Reading a nanobody against a thioredoxin-like protein, one mutation at a time

What would you do with a lone tryptophan sitting on the surface of a protein, right beside a Cys-Gly-Pro-Cys motif? That is the most distinctive feature of this site. The target is a thiol-disulfide isomerase or thioredoxin from Natronoarchaeaceae, a family whose paired cysteines are known for exchanging disulfide bonds. The binder is a nanobody, a single antibody domain. When this document speaks of binding, it means a computer's prediction; the structures are modelled too, and nothing has been measured.

Target sequence: MTVTLKDFYADWCGPCKTQDPILEEIEEEWEDRFDLEKVNVDEQQDIANEYQVRSLPTLIVENEDGIVERFVGVTQREDIEDALESAGA
Starting nanobody sequence: QVQLVESGGGLVQAGGSLRLSCAASESIFSGYAIGWFRQAPGPEREFVATILGSDGTTYYRNSVKGRFTISRDNAKNTVYLQMNNMKPEDTAVYYCAADRDGIALLPPGYDYWGQGTQVTVSS

This is the structural model for those sequences.
């Protein structure tokens, strides 16, 4: 099962910078169990629109079957890890 | 139904200033997030500035930070975008938008949009 965590952010988004170290810790510990895809909404507006992202930061956990979980706002490690496990990571 | 009307656009020389206004139909700006977006020739609306309804926090696109200021006058149900030291790349149609939930930063989160006002910066 291919599991992707999409991190929607912008360079002007202060709370997005709070989210970054949390994602870095998960990525380091979980290694190849999921793919982290960072989406700059100013550069990849089509992708942000496709996922109907309304605010920032937004995290979307998905697998081959579709979206498993969506988080809006700074999201803590435990919730992200639970969603990754639910997606099959 | 909230109606938004932009005004204040026009032609300005590089280095000049303009102030855009976004007037709302009622005193509902309290609590709403208000954003300014712009669209140059091309398909995408570019984020410019937002003022959140919850606490008045402001966000600015990095290329306009220090030059543009968003402000709100709740007594007049109006949000302003003061644009100083304007550059030719600021040329666009400027739109104001409102989010009743007070938190939107991106276009899909805004419930109401104005008609747009043209801003042209000549060099």

Residues are counted straight along each chain as shown. The target's tryptophan is W12. Around it lie P15, the loop V53, R54, S55 and L56, and a polar edge with D42, Q45 and D46. In the starting model, the binder's CDR3 loop does much of the work. Its L105 rests against W12 and L56, its neighbor L106 reaches V41, V53, R54 and L56, and both share backbone hydrogen bonds with R54. From CDR2, Y59 covers W12, as does F47 from the framework. Framework residue R61 forms a salt bridge with D42. Each candidate below changes the best design so far, called the running best.

1. Q: The first candidate carries L105Y and P108G, both in CDR3. L105 lies against the target's W12 and L56 and bonds through its backbone to R54, while P108 only grazes N49, V53 and R54. Can a larger, aromatic side chain replace the leucine while glycine replaces the proline?
A: It ranks far lower, and the starting design remains the running best. The model finds no clear placement for either new residue. One possible reason is that tyrosine is bulkier than leucine and carries a polar hydroxyl, but the two mutations came together, so the blame can't be divided.

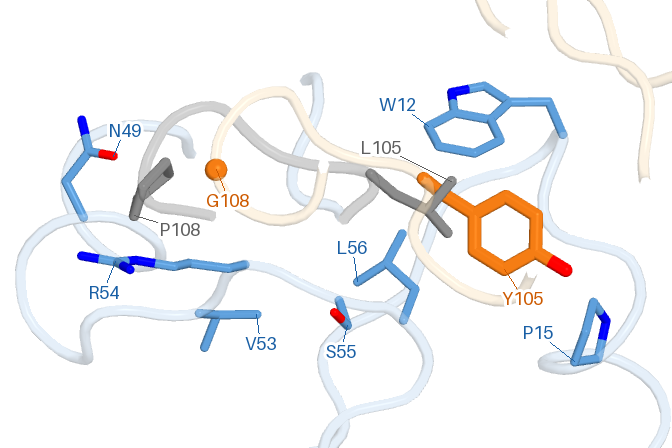
Close-up of L105Y and P108G, with the old side chains in gray, the new ones in orange, and target residues including W12, R54 and L56 in blue. Only one of the repeated predictions is pictured each time, with dashes for its possible hydrogen bonds; the description keeps to bonds found in a majority of the models.

2. Q: Now take D55G in CDR2 with I103Y in CDR3. D55 has no steady contact with the target. I103 has a backbone hydrogen bond to S55. What might a tyrosine add there?
A: Computed binding goes up, and this candidate becomes the running best. Y103 keeps the backbone bond to S55 and its side chain now lies against S55 as well. Tyrosine's larger side chain probably helps make that contact, though G55 still touches nothing steadily and its share of the gain is unknown.

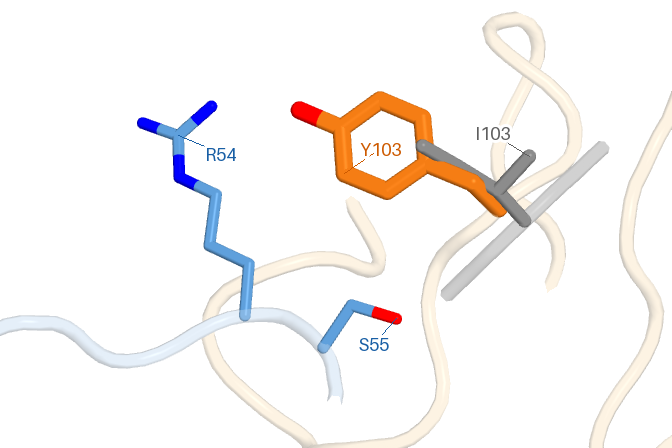
Close-up of I103Y beside the target's R54 and S55.

3. Q: L105R and L106M change both neighboring leucines. Between them, the old pair touches W12, V41, V53, R54 and L56, with backbone bonds to R54. Would a positive charge and a more flexible nonpolar chain do as well?
A: This one ranks far lower, so the running best stands. Neither residue has a dependable position in the model. The arginine's charge is likely a poor match for the nonpolar surface of W12 and L56; what the methionine contributes can't be told apart.

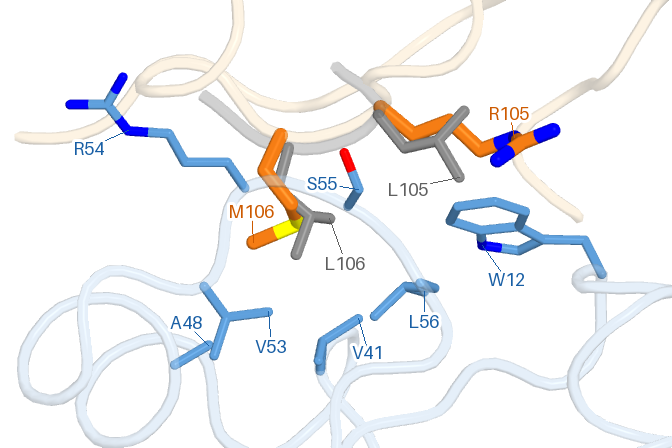
Close-up of L105R and L106M near the target's W12, V41, V53, R54 and L56.

4. Q: Here a single mutation stands alone: L106E. The leucine sits among V41, V53, R54 and L56 and has its backbone bonded to R54. With a positive R54 nearby, could a negative glutamate find a partner?
A: Computed binding falls a long way, and the running best is kept. The new residue's contacts can't be read from the model. Since nothing else changed, the loss belongs to this mutation, and a likely reason is that a charged side chain suits V41, V53 and L56 badly.

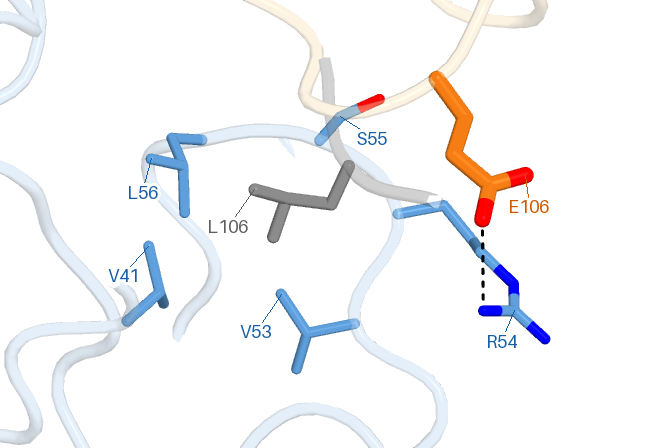
Close-up of L106E near the target's V41, V53, R54 and L56.

5. Q: Y59M and L105Q arrive together. Y59 now covers W12 and P15, and L105 still rests on W12 and L56 with its backbone bond to R54. Does glutamine's ability to form hydrogen bonds make up for lost greasiness?
A: The candidate ranks lower, though not drastically, and is set aside. M59 keeps W12 but loses P15. Q105 touches W12 and S55, keeps the backbone bond to R54, and forms a side-chain hydrogen bond to the backbone of L56. L106 also gains W12, while Y103 loses its backbone bond to S55. Perhaps the new polar bond doesn't repay the nonpolar contact given up, but either mutation could be responsible.

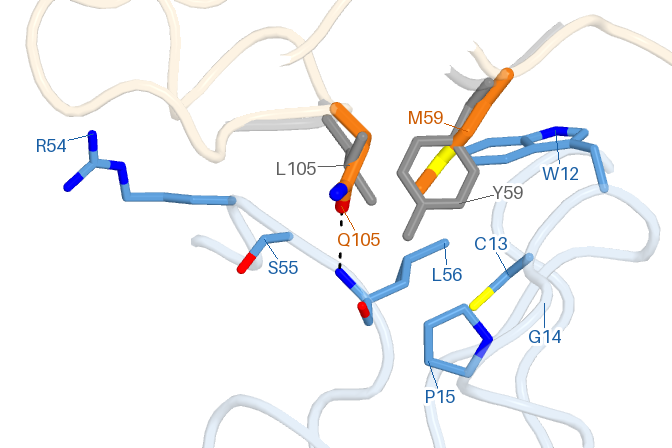
Close-up of Y59M and L105Q around the target's W12, P15, S55 and L56.

6. Q: What about Y59K with A104L? Y59 lies over W12 and P15, and A104 makes only slight contact with R54 and S55. One mutation brings a charge, the other more nonpolar bulk.
A: It ranks far lower, and the running best does not change. The model leaves both new side chains without a trustworthy position. Lysine lacks the aromatic ring that tyrosine sets against W12, a plausible cause, but the larger residue at 104 may matter too.

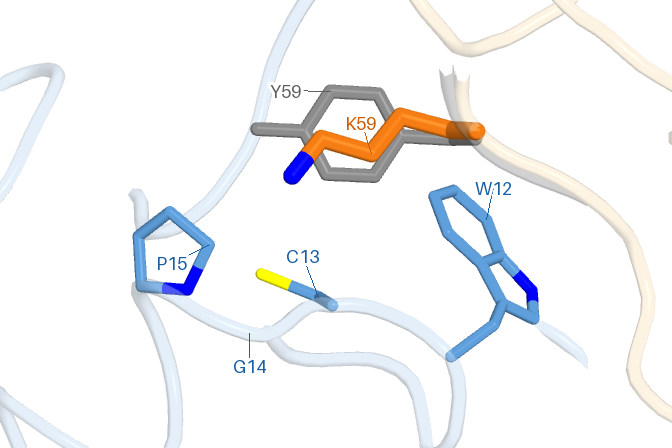
Close-up of Y59K near the target's W12 and P15, with the variant laid onto the earlier design's pose.

7. Q: P108V is another mutation tried by itself. The proline, late in CDR3, has only light contact with N49, V53 and R54. Can a valine find more to hold?
A: Computed binding goes up, and the valine is carried forward in a new running best. V108 rests against Q52 and R54, a firmer contact than the proline had. Valine's nonpolar side chain probably finds useful cover there, and this gain can be credited to the one mutation.

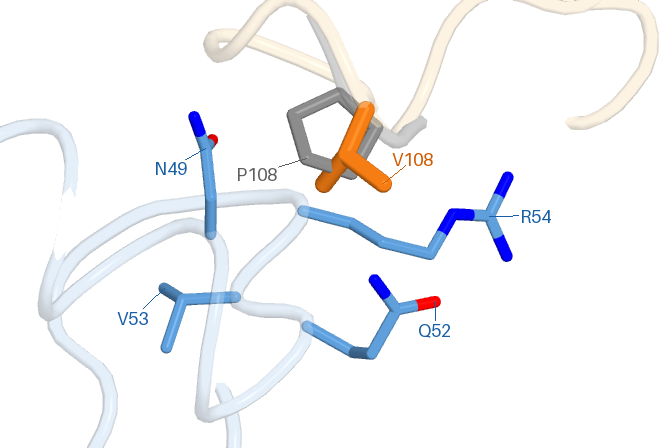
Close-up of P108V near the target's N49, Q52, V53 and R54.

8. Q: D99N and L106F are next. D99 forms a salt bridge with R54, and L106 holds its place among V41, V53, R54 and L56. Does a bigger nonpolar ring at 106 help, while the charge at 99 disappears?
A: It ranks far lower, leaving the running best in place. No reliable contacts can be given for either residue. Asparagine is neutral, so it can't keep the salt bridge, which may explain part of the loss; the phenylalanine's part stays unresolved.

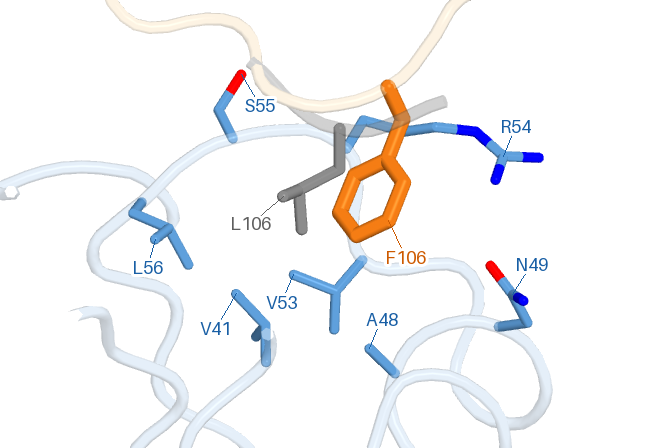
Close-up of L106F near the target's V41, V53, R54 and L56.

9. Q: Suppose the bulk moves from one loop to the other, with Y59G and L106W. Y59 lies on W12, and L106 has its usual neighbors V41, V53, R54 and L56. Can a tryptophan at 106 compensate for a bare glycine at 59?
A: Computed binding drops sharply, and the candidate is not kept. The model is unsure where both residues belong. Glycine has no side chain to cover W12, a likely cost, though the much larger residue at 106 could be just as harmful.

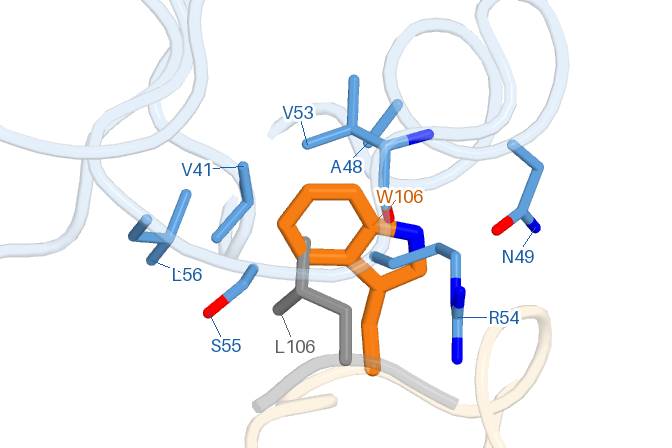
Close-up of L106W near the target's V41, V53, R54 and L56, with the variant laid onto the earlier design's pose.

10. Q: D101Q and L105W test a charge and a size at once. D101 forms a salt bridge with R54; L105 touches W12 and L56 and bonds by its backbone to R54. Would tryptophan against tryptophan be a good trade?
A: The candidate ranks far lower, and the running best survives. Neither new residue settles convincingly in the model. Glutamine carries no charge to pair with R54, which may hurt, but the bulky W105 came with it and could also be at fault.

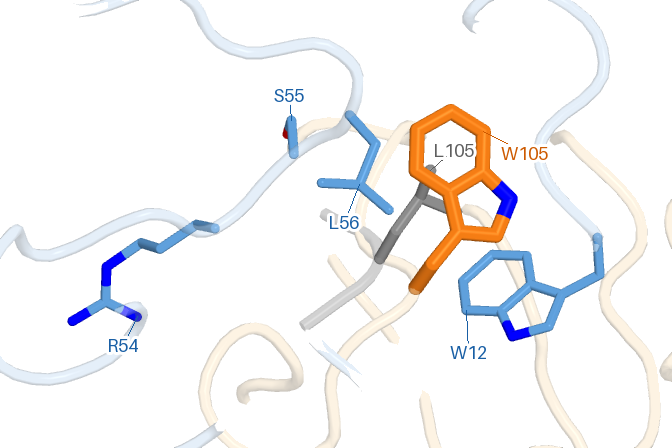
Close-up of L105W near the target's W12, R54 and L56.

11. Q: Y59E and G109D each add a negative charge. Y59 lies on W12, and G109 has a backbone hydrogen bond to R54. Might R54 welcome the extra aspartate?
A: It ranks far lower, so both mutations are dropped. Their contacts are too uncertain to describe. An acidic side chain is probably a weak substitute for an aromatic one against W12, yet the change at 109 can't be cleared of blame.

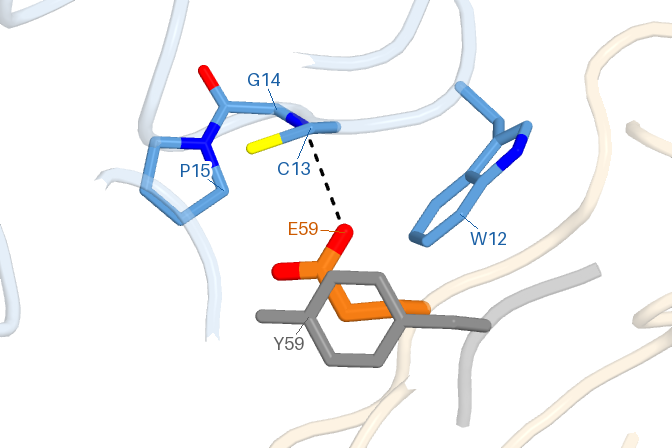
Close-up of Y59E near the target's W12 and P15.

12. Q: L105K and L106P replace both central leucines again. The old pair spans W12, V41, V53, R54 and L56, with backbone bonds to R54. Can this stretch take a charge followed by a rigid proline?
A: Computed binding goes far down, and the running best holds. The model gives no firm position for either. Lysine's charge likely fits poorly where leucine met W12 and L56, and the proline may do separate harm that this pairing can't reveal.

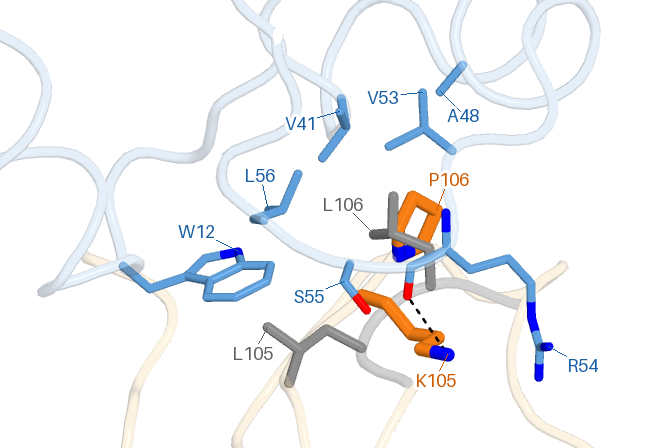
Close-up of L105K and L106P near the target's W12, V41, V53, R54 and L56.

13. Q: Y59F and Y110F each remove just a hydroxyl. Y59 rests on W12, while Y110 has no steady contact with the target. Is so small a change worth anything?
A: It ranks higher and becomes the running best. F59 lies against both W12 and P15, and F110 still has no steady contact. A ring without the polar hydroxyl probably suits that nonpolar pair, but part of the gain could come from position 110.

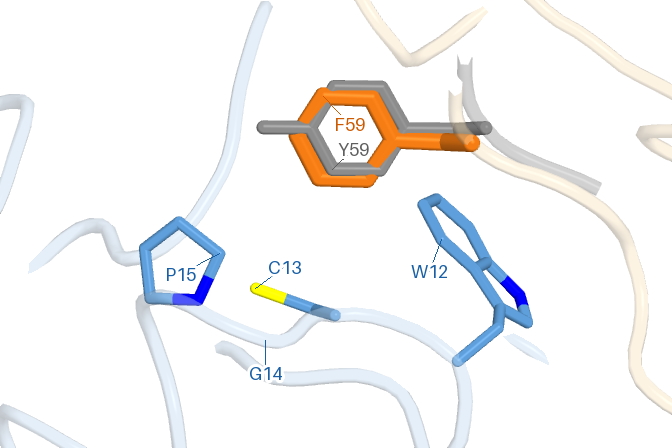
Close-up of Y59F near the target's W12 and P15.

14. Q: D99E keeps its negative charge while L105D introduces one. D99 forms a salt bridge with R54, and L105 touches W12 and L56, with its backbone bonded to R54. Would a second acid strengthen the pull on R54?
A: The candidate ranks far lower, and the running best stays. Neither acid can be placed with any assurance. Aspartate is small and charged, an unlikely match for W12 and L56, although the longer acid at 99 may add to the loss.

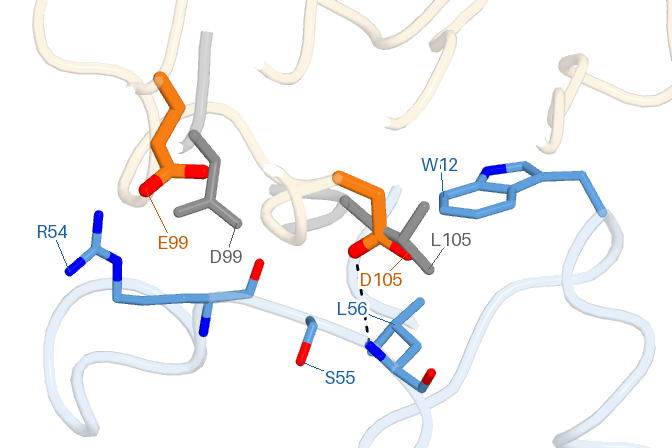
Close-up of D99E and L105D near the target's W12, R54 and L56.

15. Q: L105T and L106Q make both leucines polar without adding charge. The leucines touch W12, V41, V53, R54 and L56 and share backbone bonds with R54. Is neutral polarity gentler?
A: Computed binding still falls far. The running best remains. T105 keeps W12 and the backbone bond but loses L56, while Q106 holds all of its predecessor's contacts. Elsewhere, F59 loses P15, N62 loses W12, and Y103 loses its backbone bond to S55. The smaller, more polar threonine probably covers less nonpolar surface, but Q106's intact contacts show that touching the same residues isn't enough to preserve rank.

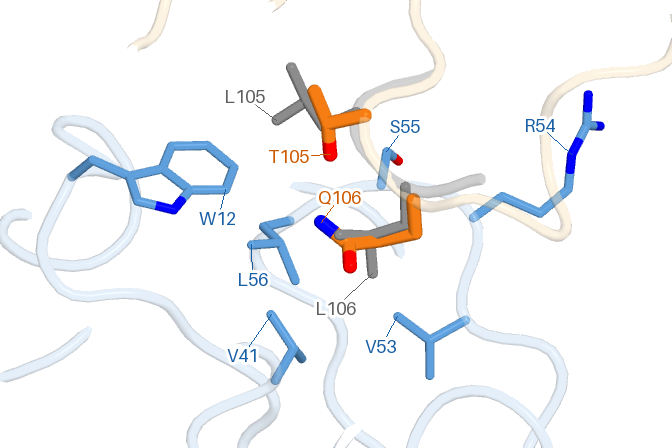
Close-up of L105T and L106Q near the target's W12, V41, V53, R54 and L56.

16. Q: F59M and V108S return to two familiar positions. F59 lies on W12 and P15, and V108 on Q52 and R54. Can a nonaromatic chain and a small polar one keep the interface?
A: It ranks far lower and is not adopted. M59 still touches W12 and P15, while S108 swaps the valine's contacts for a side-chain hydrogen bond to the backbone of V53. Losing an aromatic ring and a nonpolar side chain may both cost something, yet these contacts don't fully explain so large a drop.

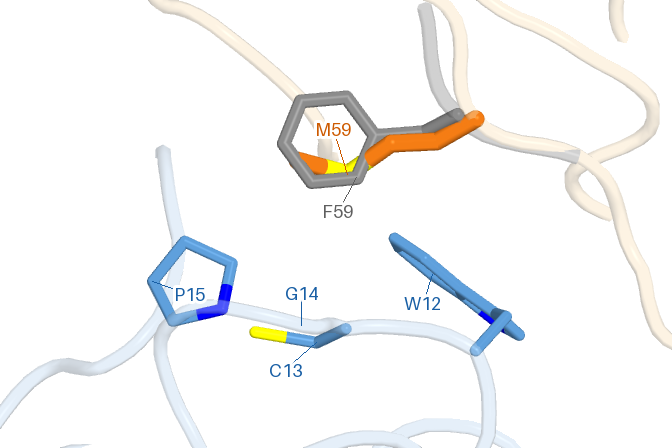
Close-up of F59M near the target's W12 and P15.

17. Q: Finally, D101S and L105A trim two side chains. D101 forms a salt bridge with R54, and L105 rests on W12 and L56 with its backbone bond to R54. How much can be cut away?
A: Computed binding goes far down, and the running best is unchanged. The model offers no secure position for either residue. Serine can't supply the charge for R54 and alanine is too small to cover what leucine did; either loss could matter.

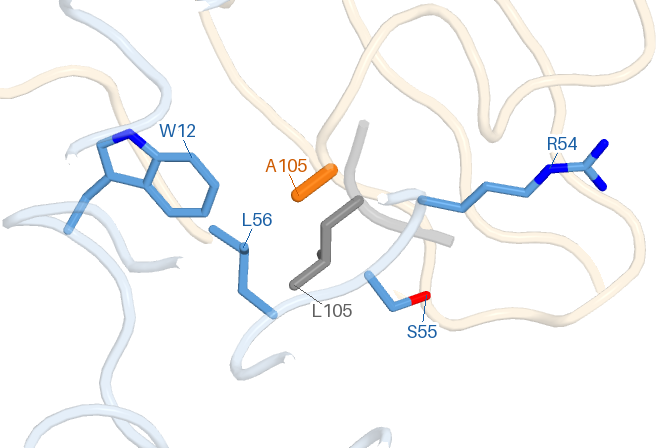
Close-up of L105A near the target's W12, R54 and L56.

The overall best is therefore the candidate from paragraph 13, which carries D55G, Y59F, I103Y, P108V and Y110F. It ranks far higher than the starting design.

Final nanobody sequence: QVQLVESGGGLVQAGGSLRLSCAASESIFSGYAIGWFRQAPGPEREFVATILGSGGTTFYRNSVKGRFTISRDNAKNTVYLQMNNMKPEDTAVYYCAADRDGYALLPVGFDYWGQGTQVTVSS

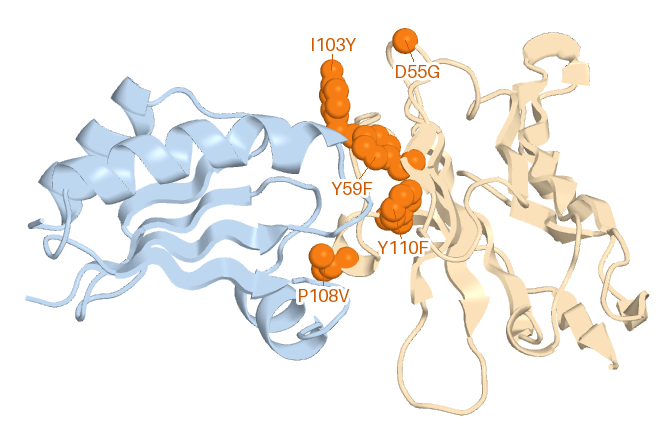
The whole final complex, with the target in pale blue, the binder in pale orange, and the side chains that differ from the start as orange spheres.

So what does this target want from a binder? The predictions favor a nonpolar center with charges kept to its edge. At 105 and 106, leucine meets W12, V41, V53 and L56, and backbone bonds to R54 run alongside. No replacement tried at either position ranks higher, whether charged, polar, larger or smaller. The clearest evidence is L106E, which was tested alone; every change at 105 came with a partner, so the verdict on each substitute there is less certain.

Against W12 and P15, the predictions favor an aromatic residue at 59. Phenylalanine belongs to the best design, while methionine, lysine, glycine and glutamate all appear in candidates that rank lower, always in company. At 108, valine is the best supported choice, since it gained on its own; glycine and serine appear only in losing pairs. Tyrosine at 103 touches S55 and is worth keeping, with the caution that it arrived with D55G.

R54 calls for negative charge at 99 and 101, where both aspartates form salt bridges in the final model. Replacements there rank lower, but always beside a changed leucine, so keeping the aspartates is a sensible default more than a proven rule. The backbone bond from G109 to R54 deserves the same care. F47 and N62 also lie against W12, and E44 bonds to Q45, but none of these was varied. What the predictions advise avoiding is a charge in the leucine center, and the assumption that a bigger side chain, or an extra hydrogen bond, must be an improvement.